# A nanobody on the ligand-binding domain of an AsnC/Lrp transcription regulator

## The starting design and how it sits

The target was the ligand-binding domain of a transcription regulator of the AsnC/Lrp family, from a Chloroflexota bacterium; the chain used may be one domain of a longer protein. The binder was a nanobody, a single antibody domain that meets its target mainly through three loops, CDR1, CDR2 and CDR3. Residues are numbered sequentially along each chain shown, not by an antibody scheme.

Target sequence: MTKKAFVLINTAEGKAREVSDSIKQRNGVVSAHTVTGPYDVIAVVEAEDFTEMGNIVTAKIAHISGVDRWTVCAEHH

Starting nanobody sequence: EVQLVESGGGLVQTGDSLRLSCAASGSVLGNYVSAWFRQAPGKQRELVARVFSDGSTNYADFAKVRFTISRDTAKQTVYLQMSSLRPEDTAVYYCAVSGIFDEYWGQGTQVTVSS

This is the structural model for those sequences.
């Protein structure tokens, strides 16, 4: 019933911590982490369905200042 | 599938204005977010501006005053109005539309601003 996804985020230079802190506060976000490698922040998102998932990612997370791009990896069983 | 074609780039002088257009050749529906990115030689691609399906916008700090993103949903076209152009705005400008799991990019249009 609940869907889980890993949102891989690239941020503007120097914005990873600020973006991570802002993402943590959004409804549907389980956790957010600054990381090394090809991405800057990874967020774990849960939603009832893929419509709600889209709203969390493209409406809430994408509006945060400093979020440049996202890639969504839905959990698969 | 969506195909995006940018136009409106060119060579201009410092202080000039330029309007970039991005025409979508397929249906862009639902929660797609439209954006302009740019990439100068030897630099990473960076977000310039984003317009959401509800009409709200988000801008990079360097673009907030001088650039305006807009969208004409009837024409399925995204615009970037650039004013007070400077040499540091010289780049290839890319149009993109992004959903949850998919993303479409144009081929880019060159903007060159001479001093």
């Amino acid at each position: 019933m609940t869907k889980k996804a890993f949102v891989l985020i690239n941020t503007a230079e120097g914005k990873a911590r600020e973006v991570s802190d802002s993402i943590k506060q959004r409804n549907g976000v389980v956790s957010a982490h600054t990381v090394t490698g090809p991405y800057d922040v990874i967020a774990v998102v849960e939603a009832e369905d893929f419509t709600e998932m889209g709203n969390i990612v493209t409406a809430k997370i994408a509006h945060i200042s400093g979020v440049d791009r996202w890639t969504v990896c839905a959990e698969h069983h | 599938e969506v195909q995006l074609v940018e136009s409106g780039g060119g060579l201009v002088q410092t202080g000039d204005s330029l309007r970039l257009s991005c025409a979508a050749s397929g249906s862009v529906l639902g929660n797609y977010v439209s954006a302009w990115f740019r990439q100068a030689p030897g630099k990473q691609r960076e977000l310039v501006a984003r317009v959401f399906s509800d009409g709200s916008t988000n801008y990079a700090d360097f673009a907030k005053v001088r650039f305006t993103i807009s969208r004409d949903t009837a024409k399925q076209t995204v615009y970037l109005q650039m004013s007070s152009l400077r040499p540091e705005d010289t780049a290839v400008y890319y149009c993109a539309v992004s959903g949850i799991f998919d993303e479409y990019w144009g081929q880019g249009t060159q903007v060159t601003v001479s001093s």

Structures and outcomes alike were computed, not measured: a model predicted each interface, and changes in binding were judged from those predictions.

In the starting model, the nanobody lay across a target surface made of a helix, the loop after it and a neighboring strand. On the helix, the target offered F50, M53, G54, A62 and H63; on the strand, R69, W70, V72 and A74, with V67 and D68 leading into them.

The binder's CDR3 supplied the most continuous nonpolar contact. I100 rested against target residues M53, G54 and V72, and F101 against F50, V72 and A74. Beside them, S98 lay on W70, and the backbone of G99 hydrogen-bonded to W70. E103 formed a salt bridge with the target's R69, which also lay against the framework residues F37 and W105.

CDR2 covered the end of the helix. F52 packed against A62 and H63, S56 hydrogen-bonded to H63, and the side chain of N58 reached the backbone of H63. R50 hydrogen-bonded to the backbone of V67 and D68 and lay against W70. From CDR1, V33 also touched W70.

Each mutant below carried one substitution in the working design, meaning the best predicted design up to that point.

## CDR2 and CDR3 against the helix and strand

The first mutant was F52Y. In the starting design, F52 of CDR2 packed its nonpolar ring against A62 and H63 of the target; tyrosine keeps the ring and adds a hydroxyl group. The mutant was a poorer predicted binder, and F52 stayed. The model gave no reliable placement for Y52, so its new contacts cannot be read. The added polar group may have suited this packed spot less well than the plain ring.

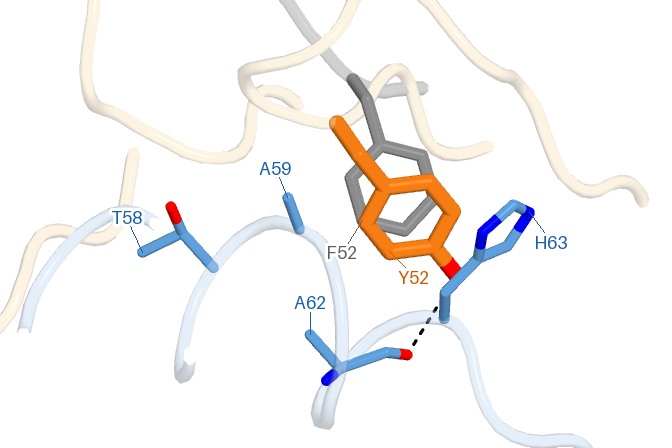
F52Y in CDR2, with the old side chain in gray, the new one in orange and target residues T58, A59, A62 and H63 in blue. Dashes in these pictures mark polar contacts in a single prediction; some don't hold up in repeat predictions, and the text doesn't count them.

Next came S56L, also in CDR2. S56 is small and polar, and it hydrogen-bonded to the target's H63; leucine is larger and has no polar group in its side chain. The modelled interface deteriorated plainly, and serine was kept. L56 had no dependable position in the model. The simplest inference is that leucine could not replace the hydrogen bond to H63.

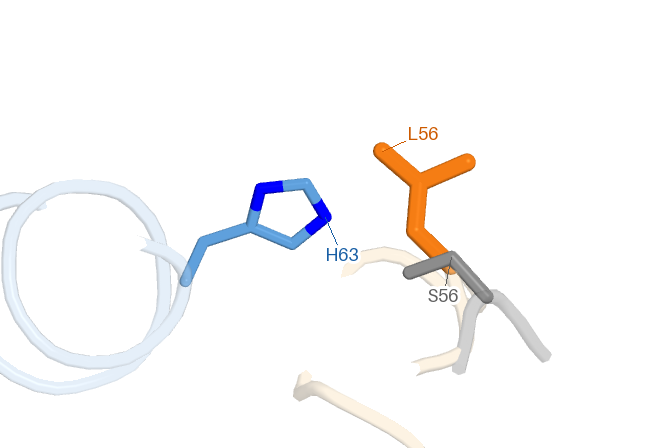
S56L in CDR2, beside target residue H63.

The F101R mutant changed CDR3 where F101 packed against F50, V72 and A74, a nonpolar patch of the target. Arginine is long, flexible and positively charged. A large predicted loss followed, and the working design kept F101. The model could not place R101 with confidence. A charged group probably fits poorly against nonpolar neighbors that offer it no partner.

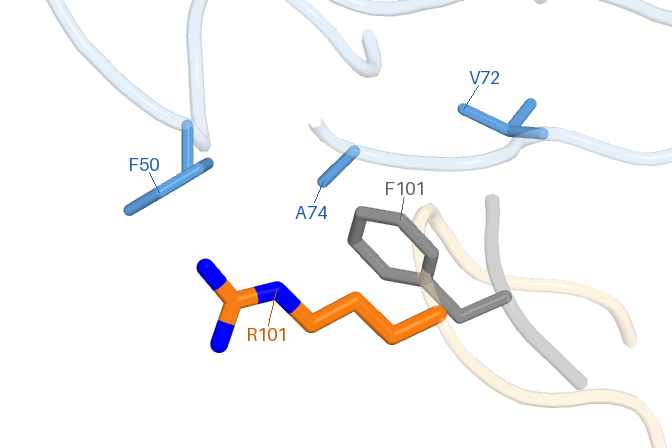
F101R in CDR3, beside target residues F50, V72 and A74.

At CDR2 position 52, F52H replaced the phenylalanine that lay on A62 and H63 with histidine, a smaller and more polar ring. This mutant, too, was a poorer predicted binder, by a plain margin, and was not carried forward. No trustworthy pose emerged for H52. As with tyrosine, greater polarity is a likely cost here, since all three side chains are aromatic and only phenylalanine is purely nonpolar.

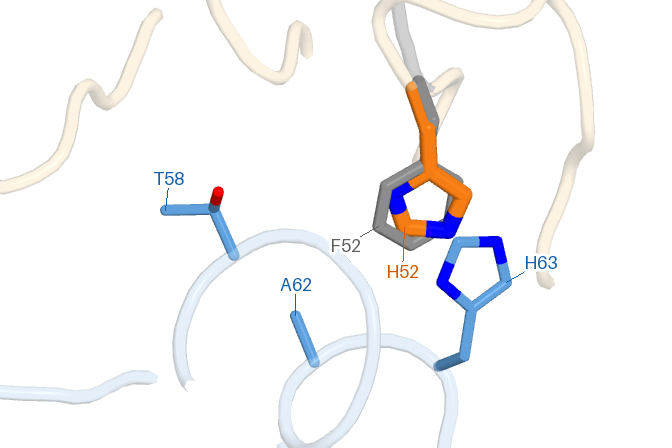
F52H in CDR2, laid onto the earlier design's pose, with target residues T58, A62 and H63.

S98W, in CDR3, exchanged a small residue resting on the target's W70 for the largest natural side chain. Tryptophan can stack well on other aromatic rings when there is room for it. Here the predicted loss was large, and S98 remained. The position of W98 was unresolved in the model, so the clash, if there was one, cannot be seen directly. Bulk is the likeliest problem at a place where serine already sat close to the target.

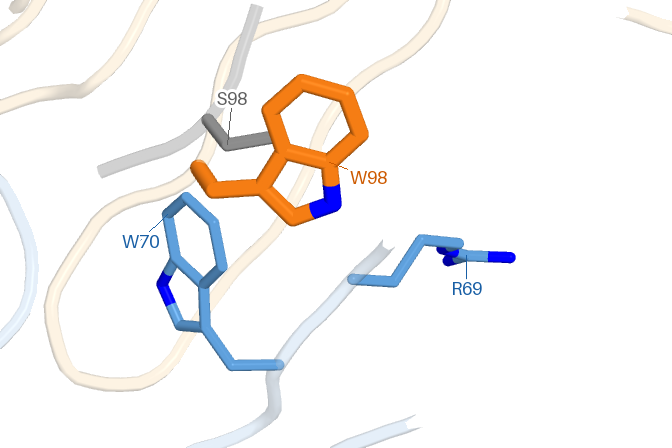
S98W in CDR3, beside target residues R69 and W70.

## CDR1 beside W70

V33Y moved the changes to CDR1. V33 is a compact nonpolar residue that touched only W70 of the target; tyrosine reaches farther and brings both an aromatic ring and a hydroxyl. The modelled interface improved, and V33Y entered the working design.

Y33 packed against T58, A62 and W70 and hydrogen-bonded to W70. Nearby, Y32 gained contact with T58, F37 with D68, and R50 a hydrogen bond to the backbone of A62. There was a price in CDR3: S98 and the backbone of G99 lost their contacts with W70, and I100 lost G54. The larger side chain's wider contact probably outweighed those losses.

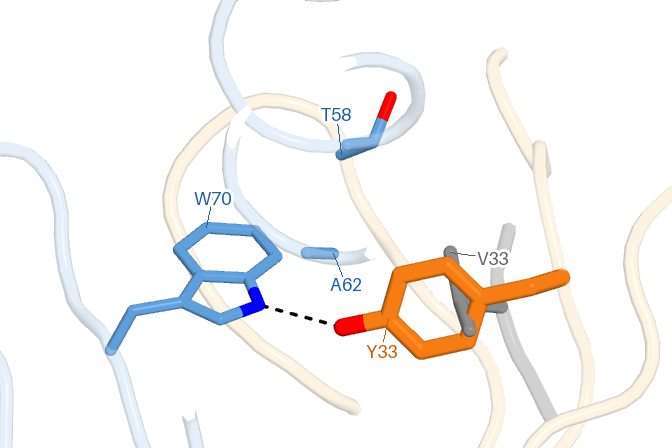
V33Y in CDR1, beside target residues T58, A62 and W70.

## The CDR2 rim around H63

With Y33 in place, S56K returned to the serine that hydrogen-bonded to the target's H63. Lysine can also hydrogen-bond, but it is much longer and carries a positive charge. The mutant suffered a large predicted loss, and S56 was retained. K56 could not be placed reliably. Its length and charge both differ from serine's, and either may have been unwelcome beside H63; this mutant cannot separate them.

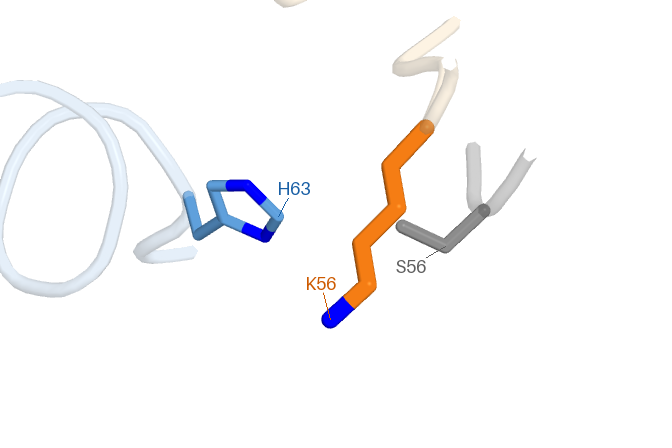
S56K in CDR2, beside target residue H63.

S56G took the opposite course at the same position. Glycine has no side chain beyond a hydrogen, so it removed the group that bonded to H63 without adding any bulk. The result was again a poorer predicted binder, though the drop was smaller than with lysine. Serine stayed. G56 made no lasting contact with the target, which fits the loss of a useful hydrogen bond.

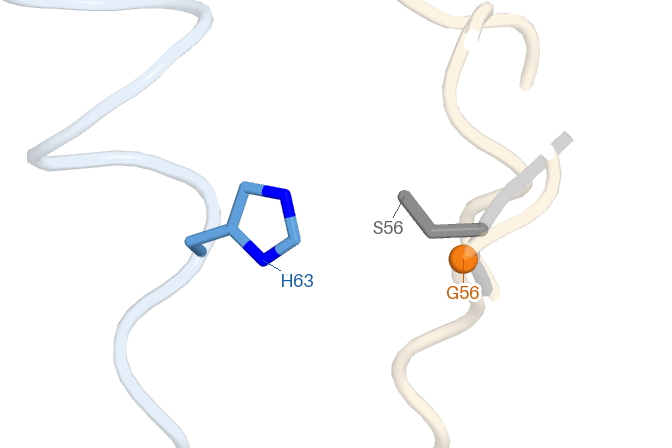
S56G in CDR2, beside target residue H63.

N58Y altered another polar residue of CDR2. The side chain of N58 hydrogen-bonded to the backbone of the target's H63; tyrosine can hydrogen-bond as well, but through a much larger, aromatic side chain. The modelled interface deteriorated sharply, and asparagine was kept. Y58 had no well-defined placement. Its size is a reasonable suspect, though the missing pose leaves that unproven.

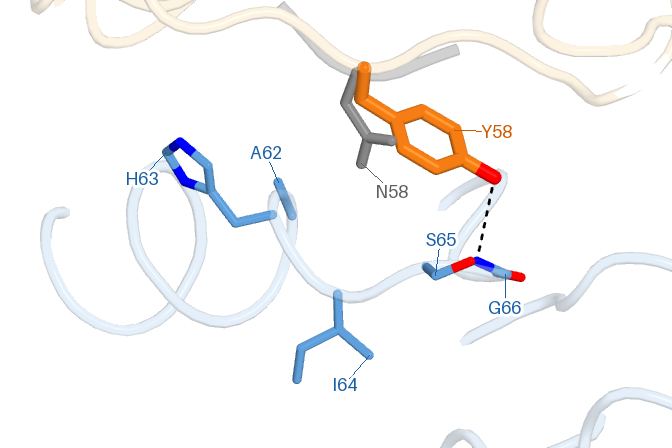
N58Y in CDR2, beside target residues A62, H63, I64, S65 and G66.

The S56H mutant put a histidine opposite the target's own H63, in place of the serine that hydrogen-bonded to it. Histidine is polar and able to hydrogen-bond, yet considerably bulkier than serine. The predicted loss was large, and the working design did not change. The model offered no settled position for H56. Taken with the leucine, lysine and glycine mutants, this suggests that the position calls for a side chain both small and polar.

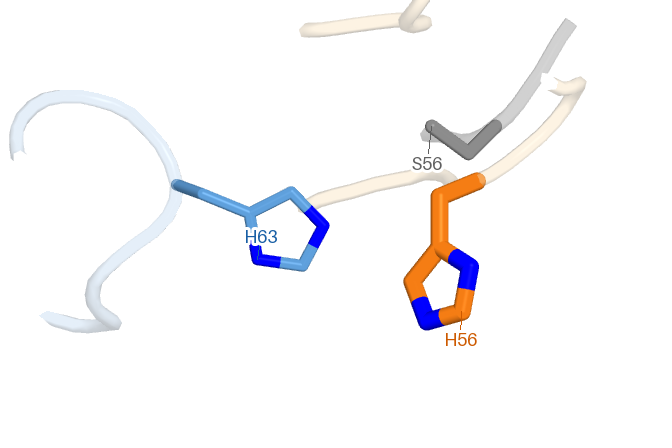
S56H in CDR2, beside target residue H63.

## The tip of CDR3

I100L was a subtle change in CDR3. In the working design, I100 had only slight contact with F50, W70 and V72 of the target. Leucine has the same number of carbon atoms and the same nonpolar character, but branches one carbon farther from the backbone. This mutant was a better predicted binder, and L100 was carried forward.

L100 now packed against G54, while its neighbor F101 gained contact with M53 and G54. In exchange, the backbone of F101 gave up hydrogen bonds to T71 and V72. The different branching probably let the loop use its nonpolar side chains more fully against the helix.

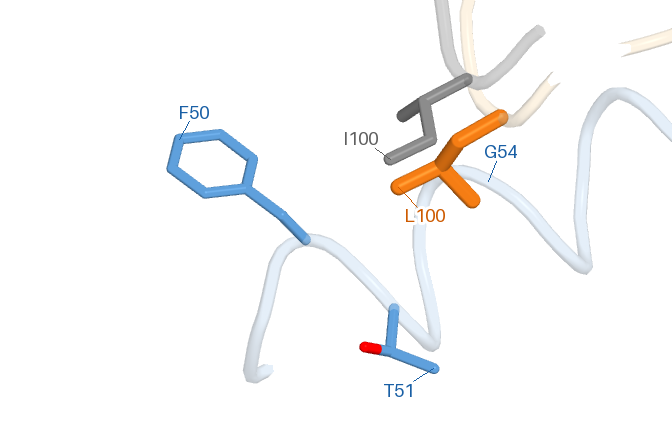
I100L in CDR3, beside target residues F50, T51 and G54.

Next to it, G99T gave a side chain to a glycine that lay only lightly against T58 and W70. Threonine is branched close to the backbone and less flexible than glycine. A large predicted loss resulted, and G99 remained. T99 was not placed with confidence. Either the extra bulk or the reduced backbone freedom could account for the result.

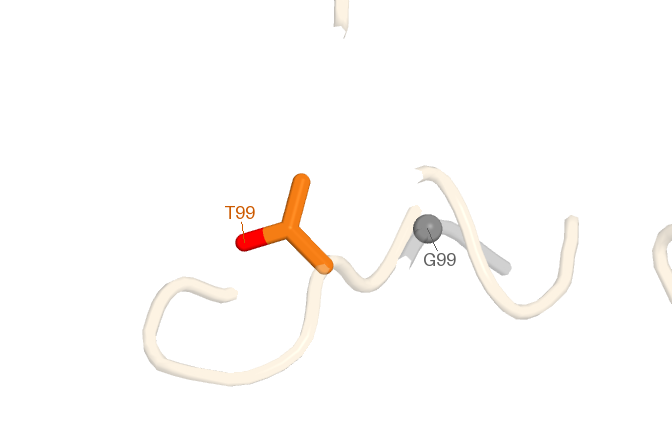
G99T in CDR3, with no target residue close enough to be drawn.

## R50 and the core of CDR1

R50I removed a long, charged side chain from CDR2. R50 hydrogen-bonded to the backbone of the target's A62, V67 and D68 and also packed against A62. Isoleucine could offer nonpolar contact but no side-chain hydrogen bond. The modelled interface became far poorer, so arginine was kept. There was no firm pose for I50, but losing several hydrogen bonds at once is a plausible cause.

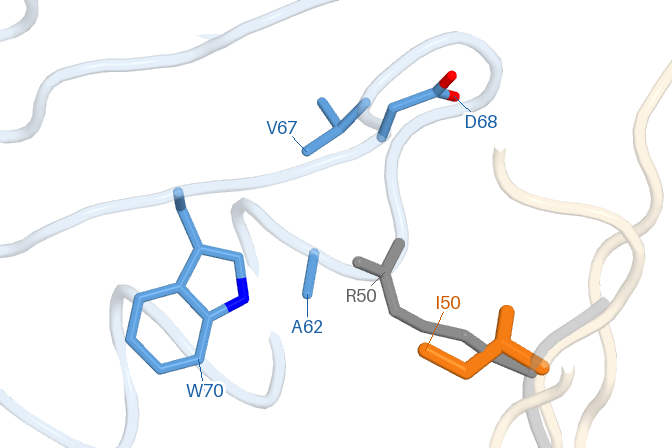
R50I in CDR2, laid onto the earlier design's pose, with target residues A62, V67, D68 and W70.

L29I was a conservative swap in CDR1, between two nonpolar residues of equal size but different branching. L29 had no steady contact with the target. Even so, the predicted loss was large, and L29 was retained. I29 was not confidently positioned either. The contacts do not explain this result; an effect on the shape of CDR1 is possible but was not shown.

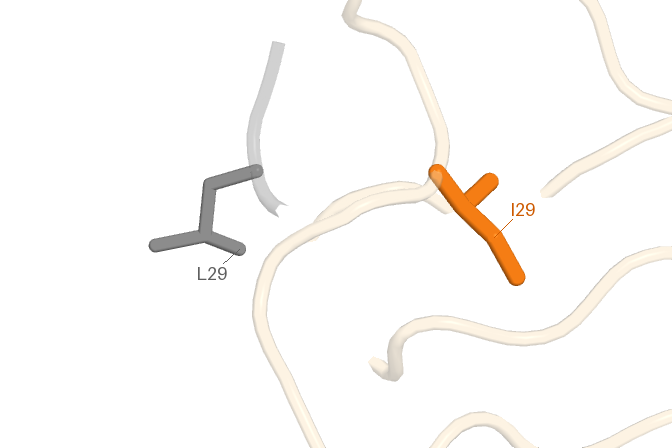
L29I in CDR1, laid onto the earlier design's pose, with no target residue close enough to be drawn.

S34P also fell in CDR1, at a serine without steady target contact. Proline's ring restricts the backbone and removes the backbone N–H that other residues have. The mutant was a better predicted binder, and P34 joined Y33 and L100 in the working design.

P34 itself still made no steady contact with the target. Around it, R50 and S98 gained packing on W70, and N58 gained a hydrogen bond to the backbone of A62. Y32 lost T58, while Y33 lost its packing on A62 and its hydrogen bond to W70. Any benefit was therefore probably indirect, perhaps through the shape of the loop, though the contacts alone do not settle it.

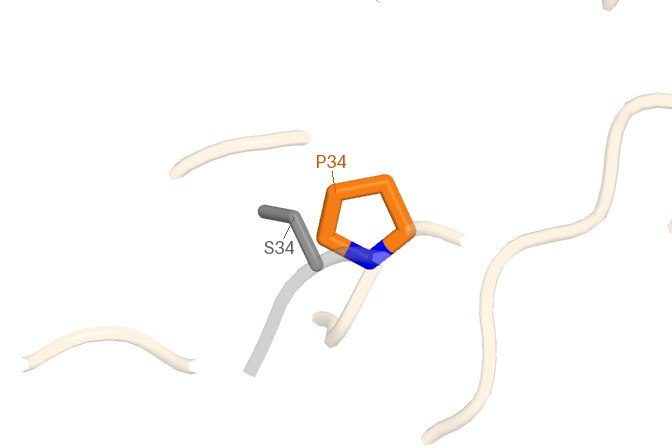
S34P in CDR1, with no target residue close enough to be drawn.

## Three contact points revisited

F101P returned to the CDR3 phenylalanine, which at this stage packed against F50 and V72. Proline is nonpolar too, but it is smaller, lacks an aromatic ring and stiffens the backbone. The predicted loss was large, and F101 stayed. P101 made no steady contact with the target. Elsewhere, N58 lost a hydrogen bond to the backbone of I64, G99 lost its backbone hydrogen bond to W70, and L100 lost G54. Nonpolar character alone was apparently not enough; the size of the phenylalanine ring seems to matter as well.

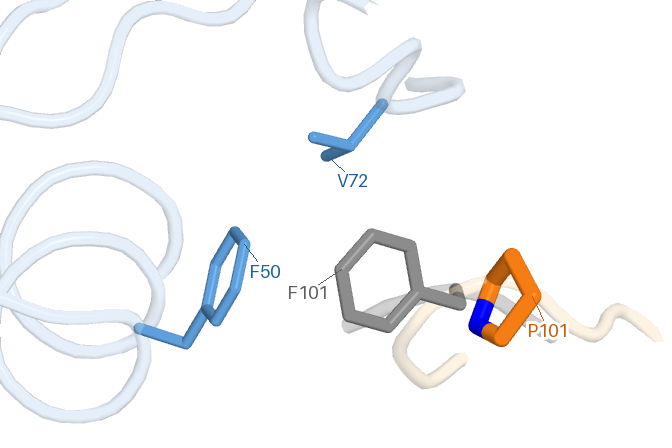
F101P in CDR3, beside target residues F50 and V72.

N58L tested a nonpolar side chain in CDR2, where N58 hydrogen-bonded to the backbone of A62 and I64. Leucine is similar in size to asparagine but cannot form those bonds. The prediction barely moved: the mutant was about level with the working design, which kept asparagine. L58 packed against S65 instead. That new contact may have roughly offset the lost hydrogen bonds.

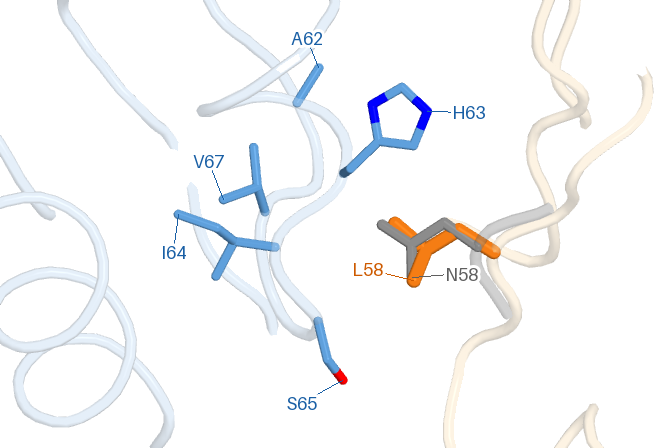
N58L in CDR2, beside target residues A62, H63, I64, S65 and V67.

Y33I replaced the CDR1 tyrosine introduced earlier. By this point, Y33 packed only against T58. Isoleucine is shorter and entirely nonpolar, and it is one carbon larger than the original valine. The mutant was a better predicted binder and became the working design.

I33 packed against both T58 and W70, and L100 gained contact with M53. With the tyrosine's hydrogen bond to W70 already gone, a compact nonpolar side chain may have used this site better.

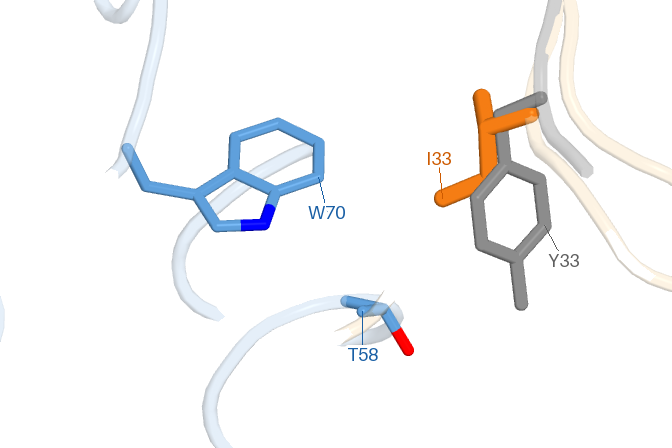
Y33I in CDR1, beside target residues T58 and W70.

## The best predicted design

The best design overall was this last one. It differed from the starting nanobody by V33I, S34P and I100L, with position 33 having passed through tyrosine on the way. Its predicted binding was far better than that of the start, and its modelled interface was confident.

Final nanobody sequence: EVQLVESGGGLVQTGDSLRLSCAASGSVLGNYIPAWFRQAPGKQRELVARVFSDGSTNYADFAKVRFTISRDTAKQTVYLQMSSLRPEDTAVYYCAVSGLFDEYWGQGTQVTVSS

In this model, L100 packed against M53, G54 and V57, and F101 against F50 and V72. I33, R50 and S98 all met W70, which also took a hydrogen bond from the backbone of G99. Two contacts absent from the starting interface appeared at framework positions that had never been changed: D61 formed a salt bridge with the target's K15, and L47 packed against D68 and hydrogen-bonded to it through its backbone.

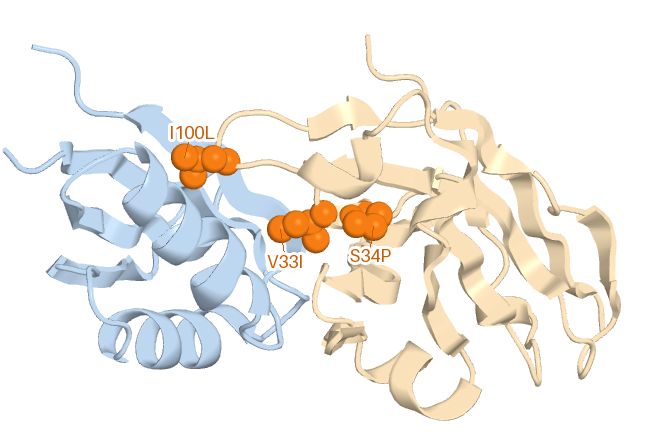
The whole final complex, with the target in pale blue, the nanobody in pale orange and the side chains that differ from the start shown as orange spheres.

## What this target wants from a binder

The predictions favor a nonpolar CDR3 tip against F50, M53, G54 and V72 of the target. Position 101 carried much of this contact: phenylalanine was favored over both charged arginine and smaller, rigid proline. At position 100, leucine was favored over isoleucine. Close to W70, the predictions favor little bulk in CDR3, with serine at 98 and glycine at 99, although only one alternative was tried at each.

Around A62 and H63, they favor a purely nonpolar aromatic ring at position 52 and a small hydroxyl-bearing residue at 56. Leucine, glycine, lysine and histidine all fared worse at 56, so neither polarity nor small size seemed sufficient alone. Position 58 was more tolerant: asparagine and leucine came out about level, whereas tyrosine was much poorer. Arginine at 50 looked valuable for its hydrogen bonds to the target's backbone, judging from a single replacement.

Position 33 favors a side chain that reaches T58 and W70. Tyrosine improved on valine, and isoleucine then improved on tyrosine, but the surrounding design had changed in between, and valine was not tried again. Positions 29 and 34 are a reminder that residues without steady target contact can still shift a prediction strongly. Proline at 34 was favored and isoleucine at 29 was not, for reasons the contacts leave open.

Overall, the predictions favor filling the nonpolar patch, keeping small residues where the chains run close, and preserving the polar contacts with H63 and the nearby backbone. They disfavor placing charge against F50 and V72, or adding bulk beside W70 and H63. Whether any of these nanobodies binds in reality remains unknown.